# Nanobody replacements against a PilZ domain-containing protein

Target, a PilZ domain-containing protein from Paremcibacter congregatus: MEAMSKKSITTLDRNARKSIRQSVLLGAVIEAGDYEFNCKAYNLSLGGVRLKLNLPLALNSMVKTSVKGSDFLQAQVVWVDKGFIGLSFAHSPEEVAKCLGELGARLPKS

Starting nanobody, numbered sequentially along its chain: EVQLVESGGGVVQPGGSLRLSCVASRILTDIDKMAWYRQTPGNQRDWLATIMAGGATAYADSVKGRFTVSRDNAKNTVYLQMNSLRPEDTALYYCRDLNYDYWGQGTLVTVSS

Predicted complex (target, then binder):
């Protein structure tokens, strides 16, 4: 996995307590039935993804999702909690990595 | 160390049906998400279907409506019911544990008149 290079020398760090905070990482689309919804993806791995989405999706149902403009991946809704949805991909890590392209090459396997 | 063994392959006429089985042995936990693939000579293995631990399923477009994947967790077994078989379904069929990347040895299906 190739690490991204950043300009580390010029970083100003005024908040010493820069606590971990969820960044808005990636745009995503979920396809549920005949409908598509735009949302944001968090905690993406080759095994699954967390979406910020307040939809009445049934636990254990199958959906399709695209992250950062990828082709759609089939996935199961494995949990729903307070405006977040957890998905588990129905494909191997290699298949997910290929689908996600350059992004997939940098993701943990699960 | 998990071992996967496919069975149920054979020779069948076009339009016929077969049911494949995949038995997991030497497993300390229940099987998780499991998938079926097939391979023709000179080609990569093609994904066909996945069954998730809770029973939800996903299918490749080429087999949707004709193939059904199912599981019997008490027997650590996954099945592939193949209906309306066509000559292009002739292949070596494999099961795979998607979490731990284990493969079975394959079972041959031949669809010919």
């Amino acid at each position: 996995m190739e690490a991204m290079s950043k300009k580390s020398i010029t970083t100003l760090d005024r908040n010493a307590r820069k606590s971990i905070r969820q960044s808005v990482l990636l745009g995503a689309v979920i396809e549920a039935g005949d409908y598509e919804f735009n949302c944001k993806a968090y905690n993406l791995s080759l095994g699954g993804v967390r979406l910020k989405l307040n939809l009445p999706l049934a636990l254990n149902s199958m959906v399709k999702t695209s992250v950062k403009g990828s082709d759609f991946l089939q996935a199961q809704v494995v949990w729903v909690d307070k405006g977040f949805i957890g998905l588990s991909f129905a494909h191997s890590p290699e298949e997910v990595a290929k689908c996600l392209g350059e992004l997939g090459a940098r993701l943990p396997k699960s | 160390e998990v071992q996967l063994v496919e069975s149920g392959g054979g020779v069948v006429q076009p339009g016929g049906s077969l049911r494949l089985s995949c038995v997991a042995s030497r497993i300390l936990t229940d099987i998780d998400k499991m998938a079926w693939y097939r391979q023709t000579p000179g080609n990569q293995r093609d994904w066909l279907a996945t069954i998730m631990a809770g029973g939800a399923t996903a299918y490749a477009d080429s087999v949707k409506g004709r193939f059904t994947v199912s599981r019997d967790n008490a027997k650590n077994t996954v099945y592939l019911q193949m209906n309306s078989l066509r000559p292009e379904d002739t292949a070596l069929y494999y099961c795979r544990d998607l979490n731990y990347d284990y493969w079975g040895q394959g079972t041959l299906v031949t669809v010919s008149s």

All structures and outcomes here come from computation, not from experiment.

## CDR2 and its neighboring loops

Would changing the binder's threonine 50 to valine be expected to beat the parent, the best design so far?

Prediction: Probably not; it falls far short. Thr50, in CDR2, packs against the target's Ala90 and hydrogen-bonds to its backbone. The mutant has no reliable binding pose. Valine is similar in shape but lacks the hydroxyl, suggesting that the hydrogen bond matters.

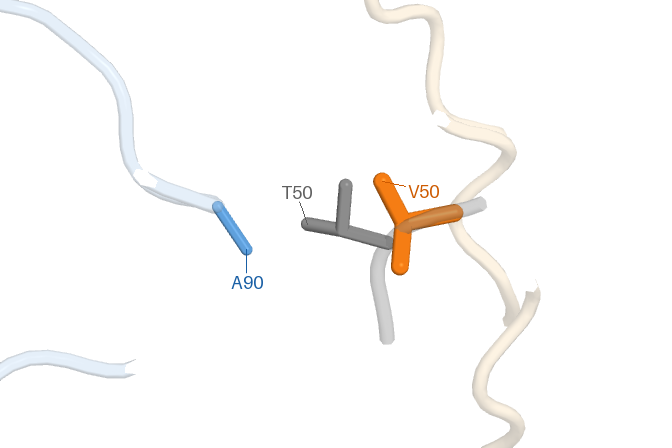
Threonine 50 to valine beside target Ala90, with the old side chain gray, the new one orange and target residues blue. Throughout, dashed lines are the polar contacts of just the one model drawn; a bond that most other predictions lack is treated as absent in the text.

True or false: threonine 50 to lysine, alanine 56 to proline and alanine 58 to tyrosine together weaken predicted binding.

Prediction: True, greatly. In the parent, Ala56 rests on target Met62 and Gln76, and Ala58 on Gln74. The mutant finds no convincing fit. Losing the Thr50 hydroxyl could suffice, though rigid proline or bulky tyrosine may also disturb CDR2.

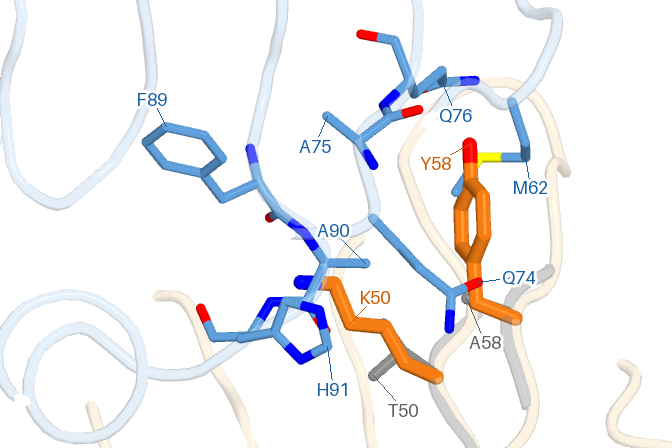
Threonine 50 to lysine and alanine 58 to tyrosine, near target Gln74 and Ala90.

With leucine 28 to isoleucine, alanine 56 to glycine and asparagine 99 to aspartate, is modelled binding stronger or weaker?

Prediction: Stronger, and this mutant becomes the parent. Positions 28 (CDR1) and 99 (CDR3) make no lasting contact before or after. Gly56 only grazes target Met62 and Gln76, while the binder's Met52 gains packing on Met62. Removing a methyl group may let CDR2 settle differently, but no single replacement can be credited.

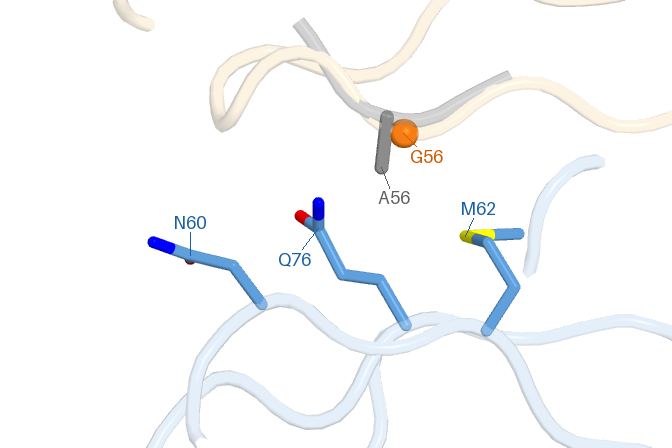
Alanine 56 to glycine, near target Asn60, Met62 and Gln76.

Would a mutant with threonine 50 to glutamate, glycine 54 to serine and leucine 98 to proline be expected to outdo the parent?

Prediction: Probably not; it is much weaker, with no dependable pose. The parent's Gly54 brushes target Asn60 and Gln76, and its Leu98, in CDR3, packs on His91 and Ser92. Glutamate cannot donate threonine's hydrogen bond, and proline may distort CDR3.

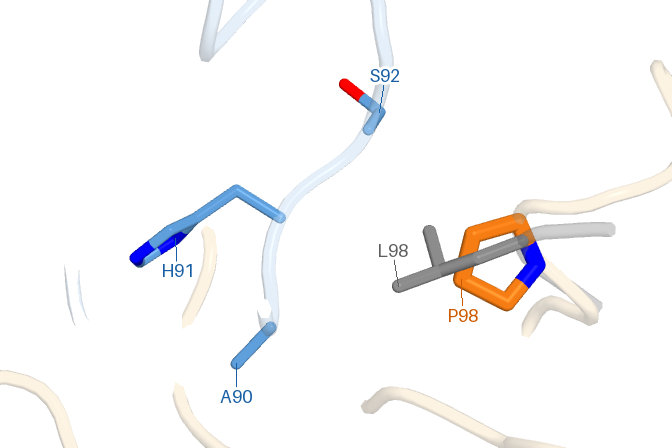
Leucine 98 to proline, near target Ala90, His91 and Ser92.

## CDR1 and the CDR3 side of the interface

True or false: aspartate 32 to glutamate weakens predicted binding.

Prediction: False; binding barely shifts, and the parent stays. This CDR1 replacement keeps the negative charge, and neither side chain holds a contact with the target.

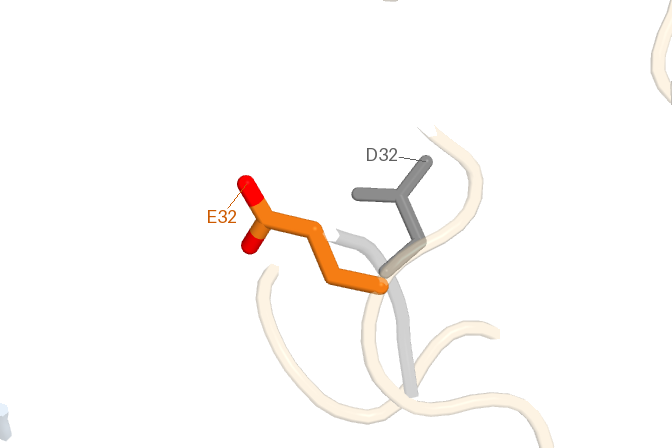
Aspartate 32 to glutamate, with no target residue close enough to show.

With glycine 55 to glutamine, arginine 96 to aspartate and leucine 98 to tyrosine, is modelled binding stronger or weaker?

Prediction: Much weaker, and the mutant's placement is uncertain. The parent's Gly55 just reaches target Gln76, while Arg96, in CDR3, forms a salt bridge with Glu94. Aspartate would turn that attraction into repulsion, a plausible cause, though tyrosine may also crowd His91 and Ser92.

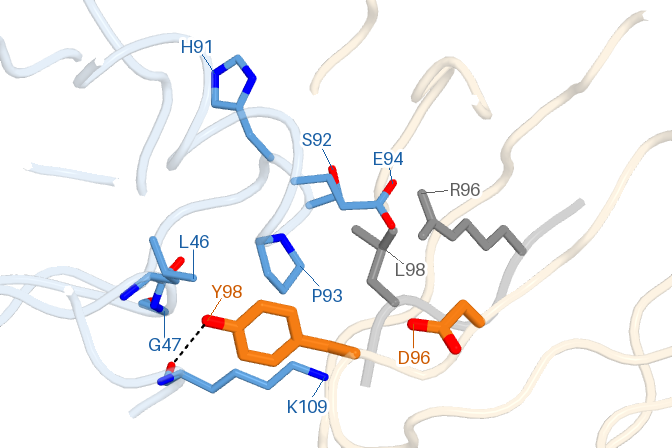
Leucine 98 to tyrosine and arginine 96 to aspartate, near target His91, Ser92 and Glu94.

Would combining threonine 50 to asparagine, glycine 56 to serine and leucine 98 to glutamate be expected to beat the parent?

Prediction: Probably not; it trails badly and has no trustworthy pose. Asparagine can donate a hydrogen bond, but perhaps not with the geometry that target Ala90 needs. Glutamate also puts a charge where leucine packs, and serine adds bulk near Met62.

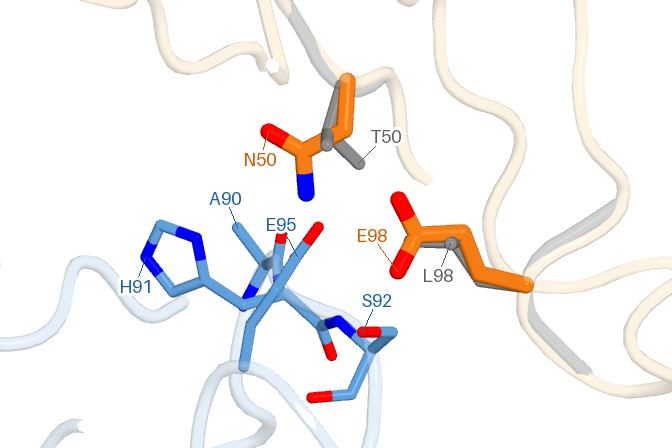
Leucine 98 to glutamate and threonine 50 to asparagine, near target Ala90, His91 and Ser92.

## The target's strands and adjoining residues

True or false: methionine 52 to histidine weakens predicted binding.

Prediction: True, sharply. The binder's Met52 lies across target Met62, Gln76, Ser88 and Ala90, and histidine leaves no credible pose. A flexible, nonpolar chain can probably mold to this patch as a rigid, polar ring cannot.

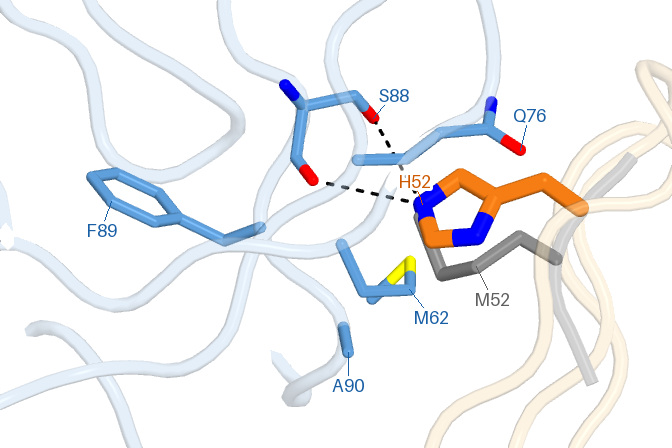
Methionine 52 to histidine, near target Met62, Gln76, Ser88 and Ala90.

With glycine 55 to tyrosine, threonine 57 to phenylalanine and alanine 58 to histidine, is modelled binding stronger or weaker?

Prediction: Far weaker, with no settled fit. In the parent, Gly55 and Thr57 skim target Gln76 and Met62, respectively, and Ala58 packs on Gln74. Three rings may be more than this stretch of CDR2 can accommodate.

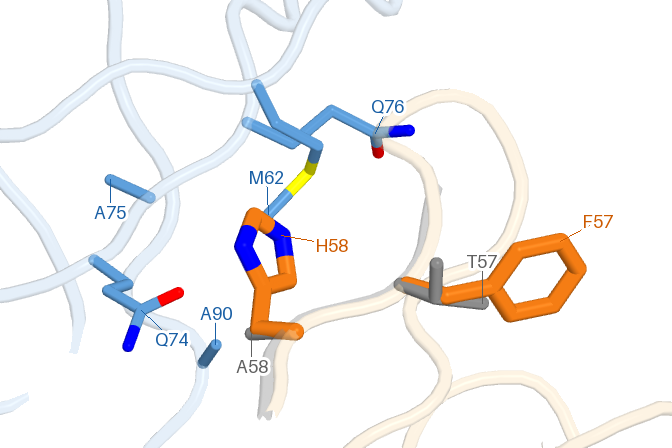
Alanine 58 to histidine and threonine 57 to phenylalanine, near target Met62 and Gln74.

Would threonine 50 to isoleucine, glycine 56 to aspartate and leucine 98 to aspartate together be expected to improve on the parent?

Prediction: Probably not; the mutant is far behind, its pose unresolved. Isoleucine, like valine, has no hydroxyl for the target's Ala90 backbone. The aspartates may compound that loss by placing charges beside Met62 and His91.

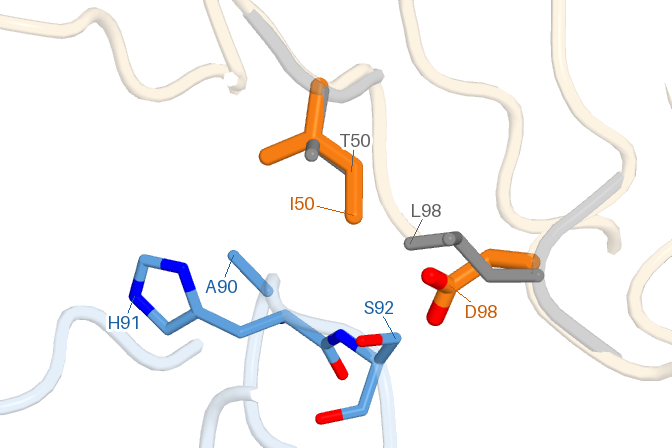
Leucine 98 to aspartate and threonine 50 to isoleucine, near target Ala90, His91 and Ser92.

True or false: glycine 55 to threonine, threonine 57 to isoleucine and arginine 96 to leucine together weaken predicted binding.

Prediction: True, by a wide margin, and no clear pose emerges. Leucine cannot form the salt bridge to target Glu94. Both mutants lacking Arg96 fare poorly, but both also alter CDR2, so the bridge's importance remains an inference.

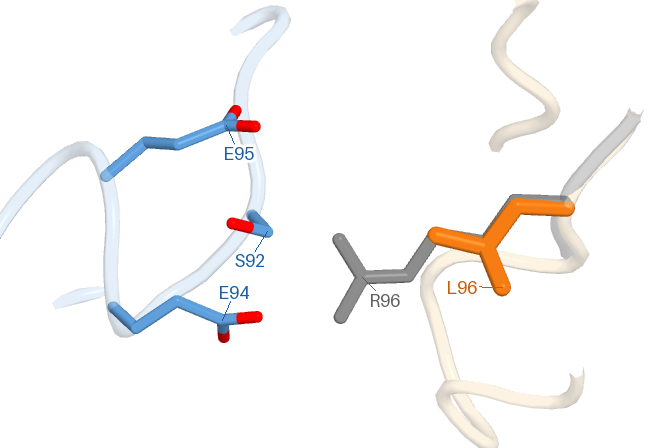
Arginine 96 to leucine, near target Ser92, Glu94 and Glu95.

## CDR1 and the rim of CDR2

With threonine 29 to serine, is modelled binding stronger or weaker?

Prediction: Neither; it is about on par with the parent, which is kept. The replacement removes a methyl group in CDR1, and neither residue steadily touches the target.

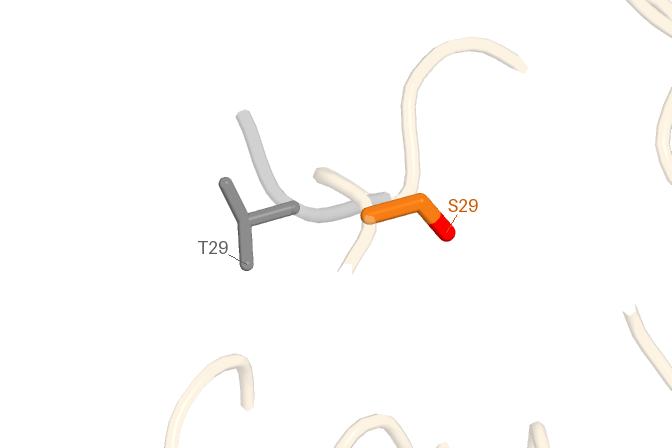
Threonine 29 to serine, with no target residue nearby.

Would a mutant with glycine 54 to tyrosine, threonine 57 to tyrosine and alanine 58 to leucine be expected to beat the parent?

Prediction: Probably not; it falls well below, without a reliable pose. Larger side chains replace light contacts with target Asn60, Gln76 and Met62, and alanine's packing on Gln74. Crowding is plausible, although Ala58 is never enlarged alone.

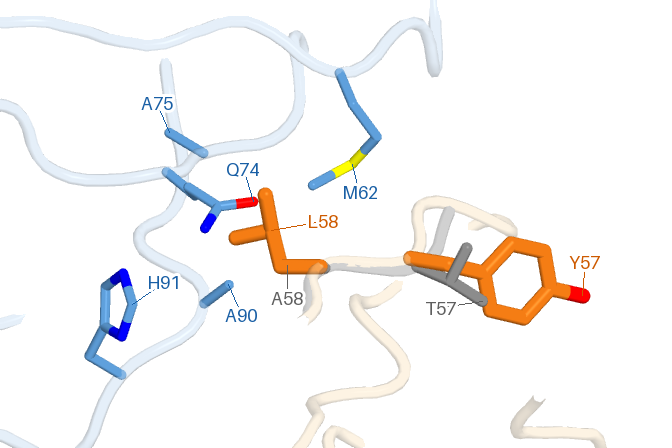
Alanine 58 to leucine and threonine 57 to tyrosine, near target Met62 and Gln74.

True or false: threonine 29 to serine, isoleucine 31 to asparagine and aspartate 32 to glutamate together weaken predicted binding.

Prediction: False; binding strengthens, and this mutant is the new parent. Ser29 and Glu32 each change little alone, which points to Asn31 or to the combination. None of these CDR1 positions keeps a target contact before or after, so contacts do not explain the gain.

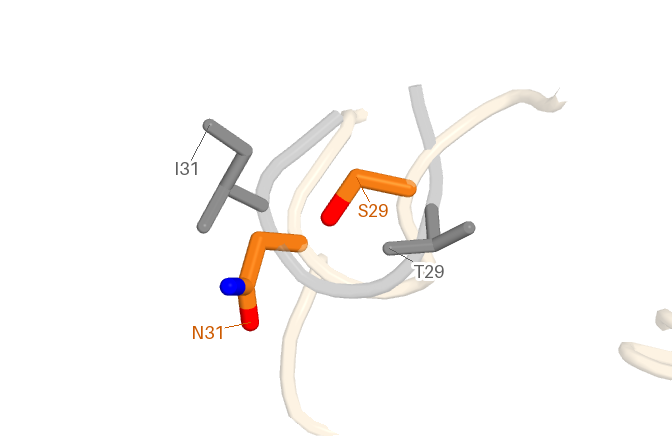
Threonine 29 to serine and isoleucine 31 to asparagine, with no target residue nearby.

With lysine 33 to serine, is modelled binding stronger or weaker?

Prediction: Much weaker, with no convincing pose. The parent's Lys33 reaches from CDR1 to hydrogen-bond with the backbone of target Phe89. Serine is probably too short to span that gap, and it lacks the positive charge.

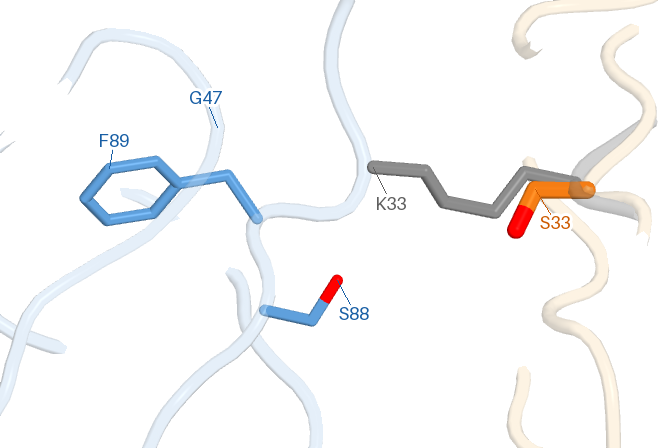
Lysine 33 to serine, near target Gly47, Ser88 and Phe89.

Would changing glycine 55 to asparagine be expected to beat the parent?

Prediction: Most likely, yes, and the replacement is kept. Gly55 grazes target Gln76, whereas Asn55 makes no steady contact. However, the binder's Ala53 gains a backbone hydrogen bond to Gln76, while Met52 loses packing on target Phe89. Asparagine tolerates many of the turn shapes glycine adopts, so it may help by steadying CDR2.

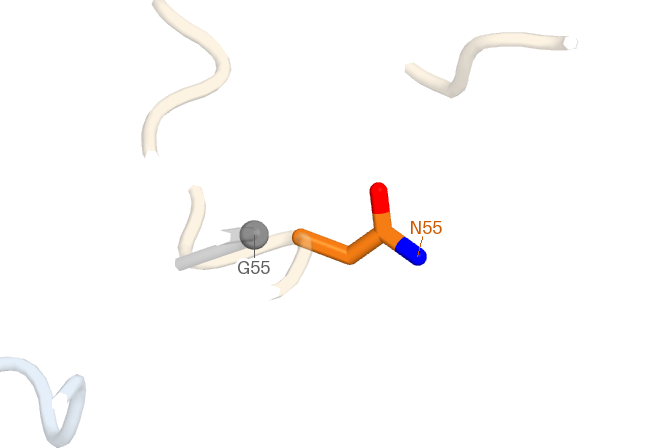
Glycine 55 to asparagine, with no target residue close enough to show.

## What the target wants

The best design carries Ile28, Ser29, Asn31, Glu32, Asn55, Gly56 and Asp99. It has a confidently modelled interface and is predicted to bind far better than the starting nanobody.

Its sequence: EVQLVESGGGVVQPGGSLRLSCVASRIISDNEKMAWYRQTPGNQRDWLATIMAGNGTAYADSVKGRFTVSRDNAKNTVYLQMNSLRPEDTALYYCRDLDYDYWGQGTLVTVSS

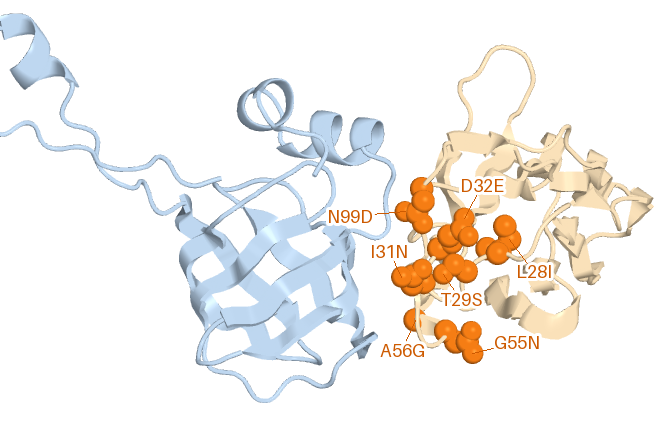
The final complex, with the target pale blue, the binder pale orange and side chains that differ from the start as orange spheres.

The predictions favor keeping three binder residues, each supported by a single replacement: long, positive Lys33 for target Ser88 and Phe89; small, hydroxyl-bearing Thr50 for Ala90; and flexible, nonpolar Met52 across Met62, Gln76, Ser88 and Ala90. Combined replacements give less direct support for positive Arg96 opposite Glu94, nonpolar Leu98 on His91 and Ser92, and small Ala58 against Gln74.

The binder's Tyr37 hydrogen-bonds to target Glu95, Trp47 packs on His91, and the backbones of Ala53 and Tyr59 bond to Gln76 and Gln74; these positions are untested. So is binder Lys64, which sits near the target's like-charged Lys64.

The predicted gains come from positions with little or no contact in the resulting designs. The predictions therefore favor adjusting the periphery, including Asn55, while avoiding clusters of bulky side chains at binder positions 54 to 58 and any loss of the central hydrogen bonds or the salt bridge.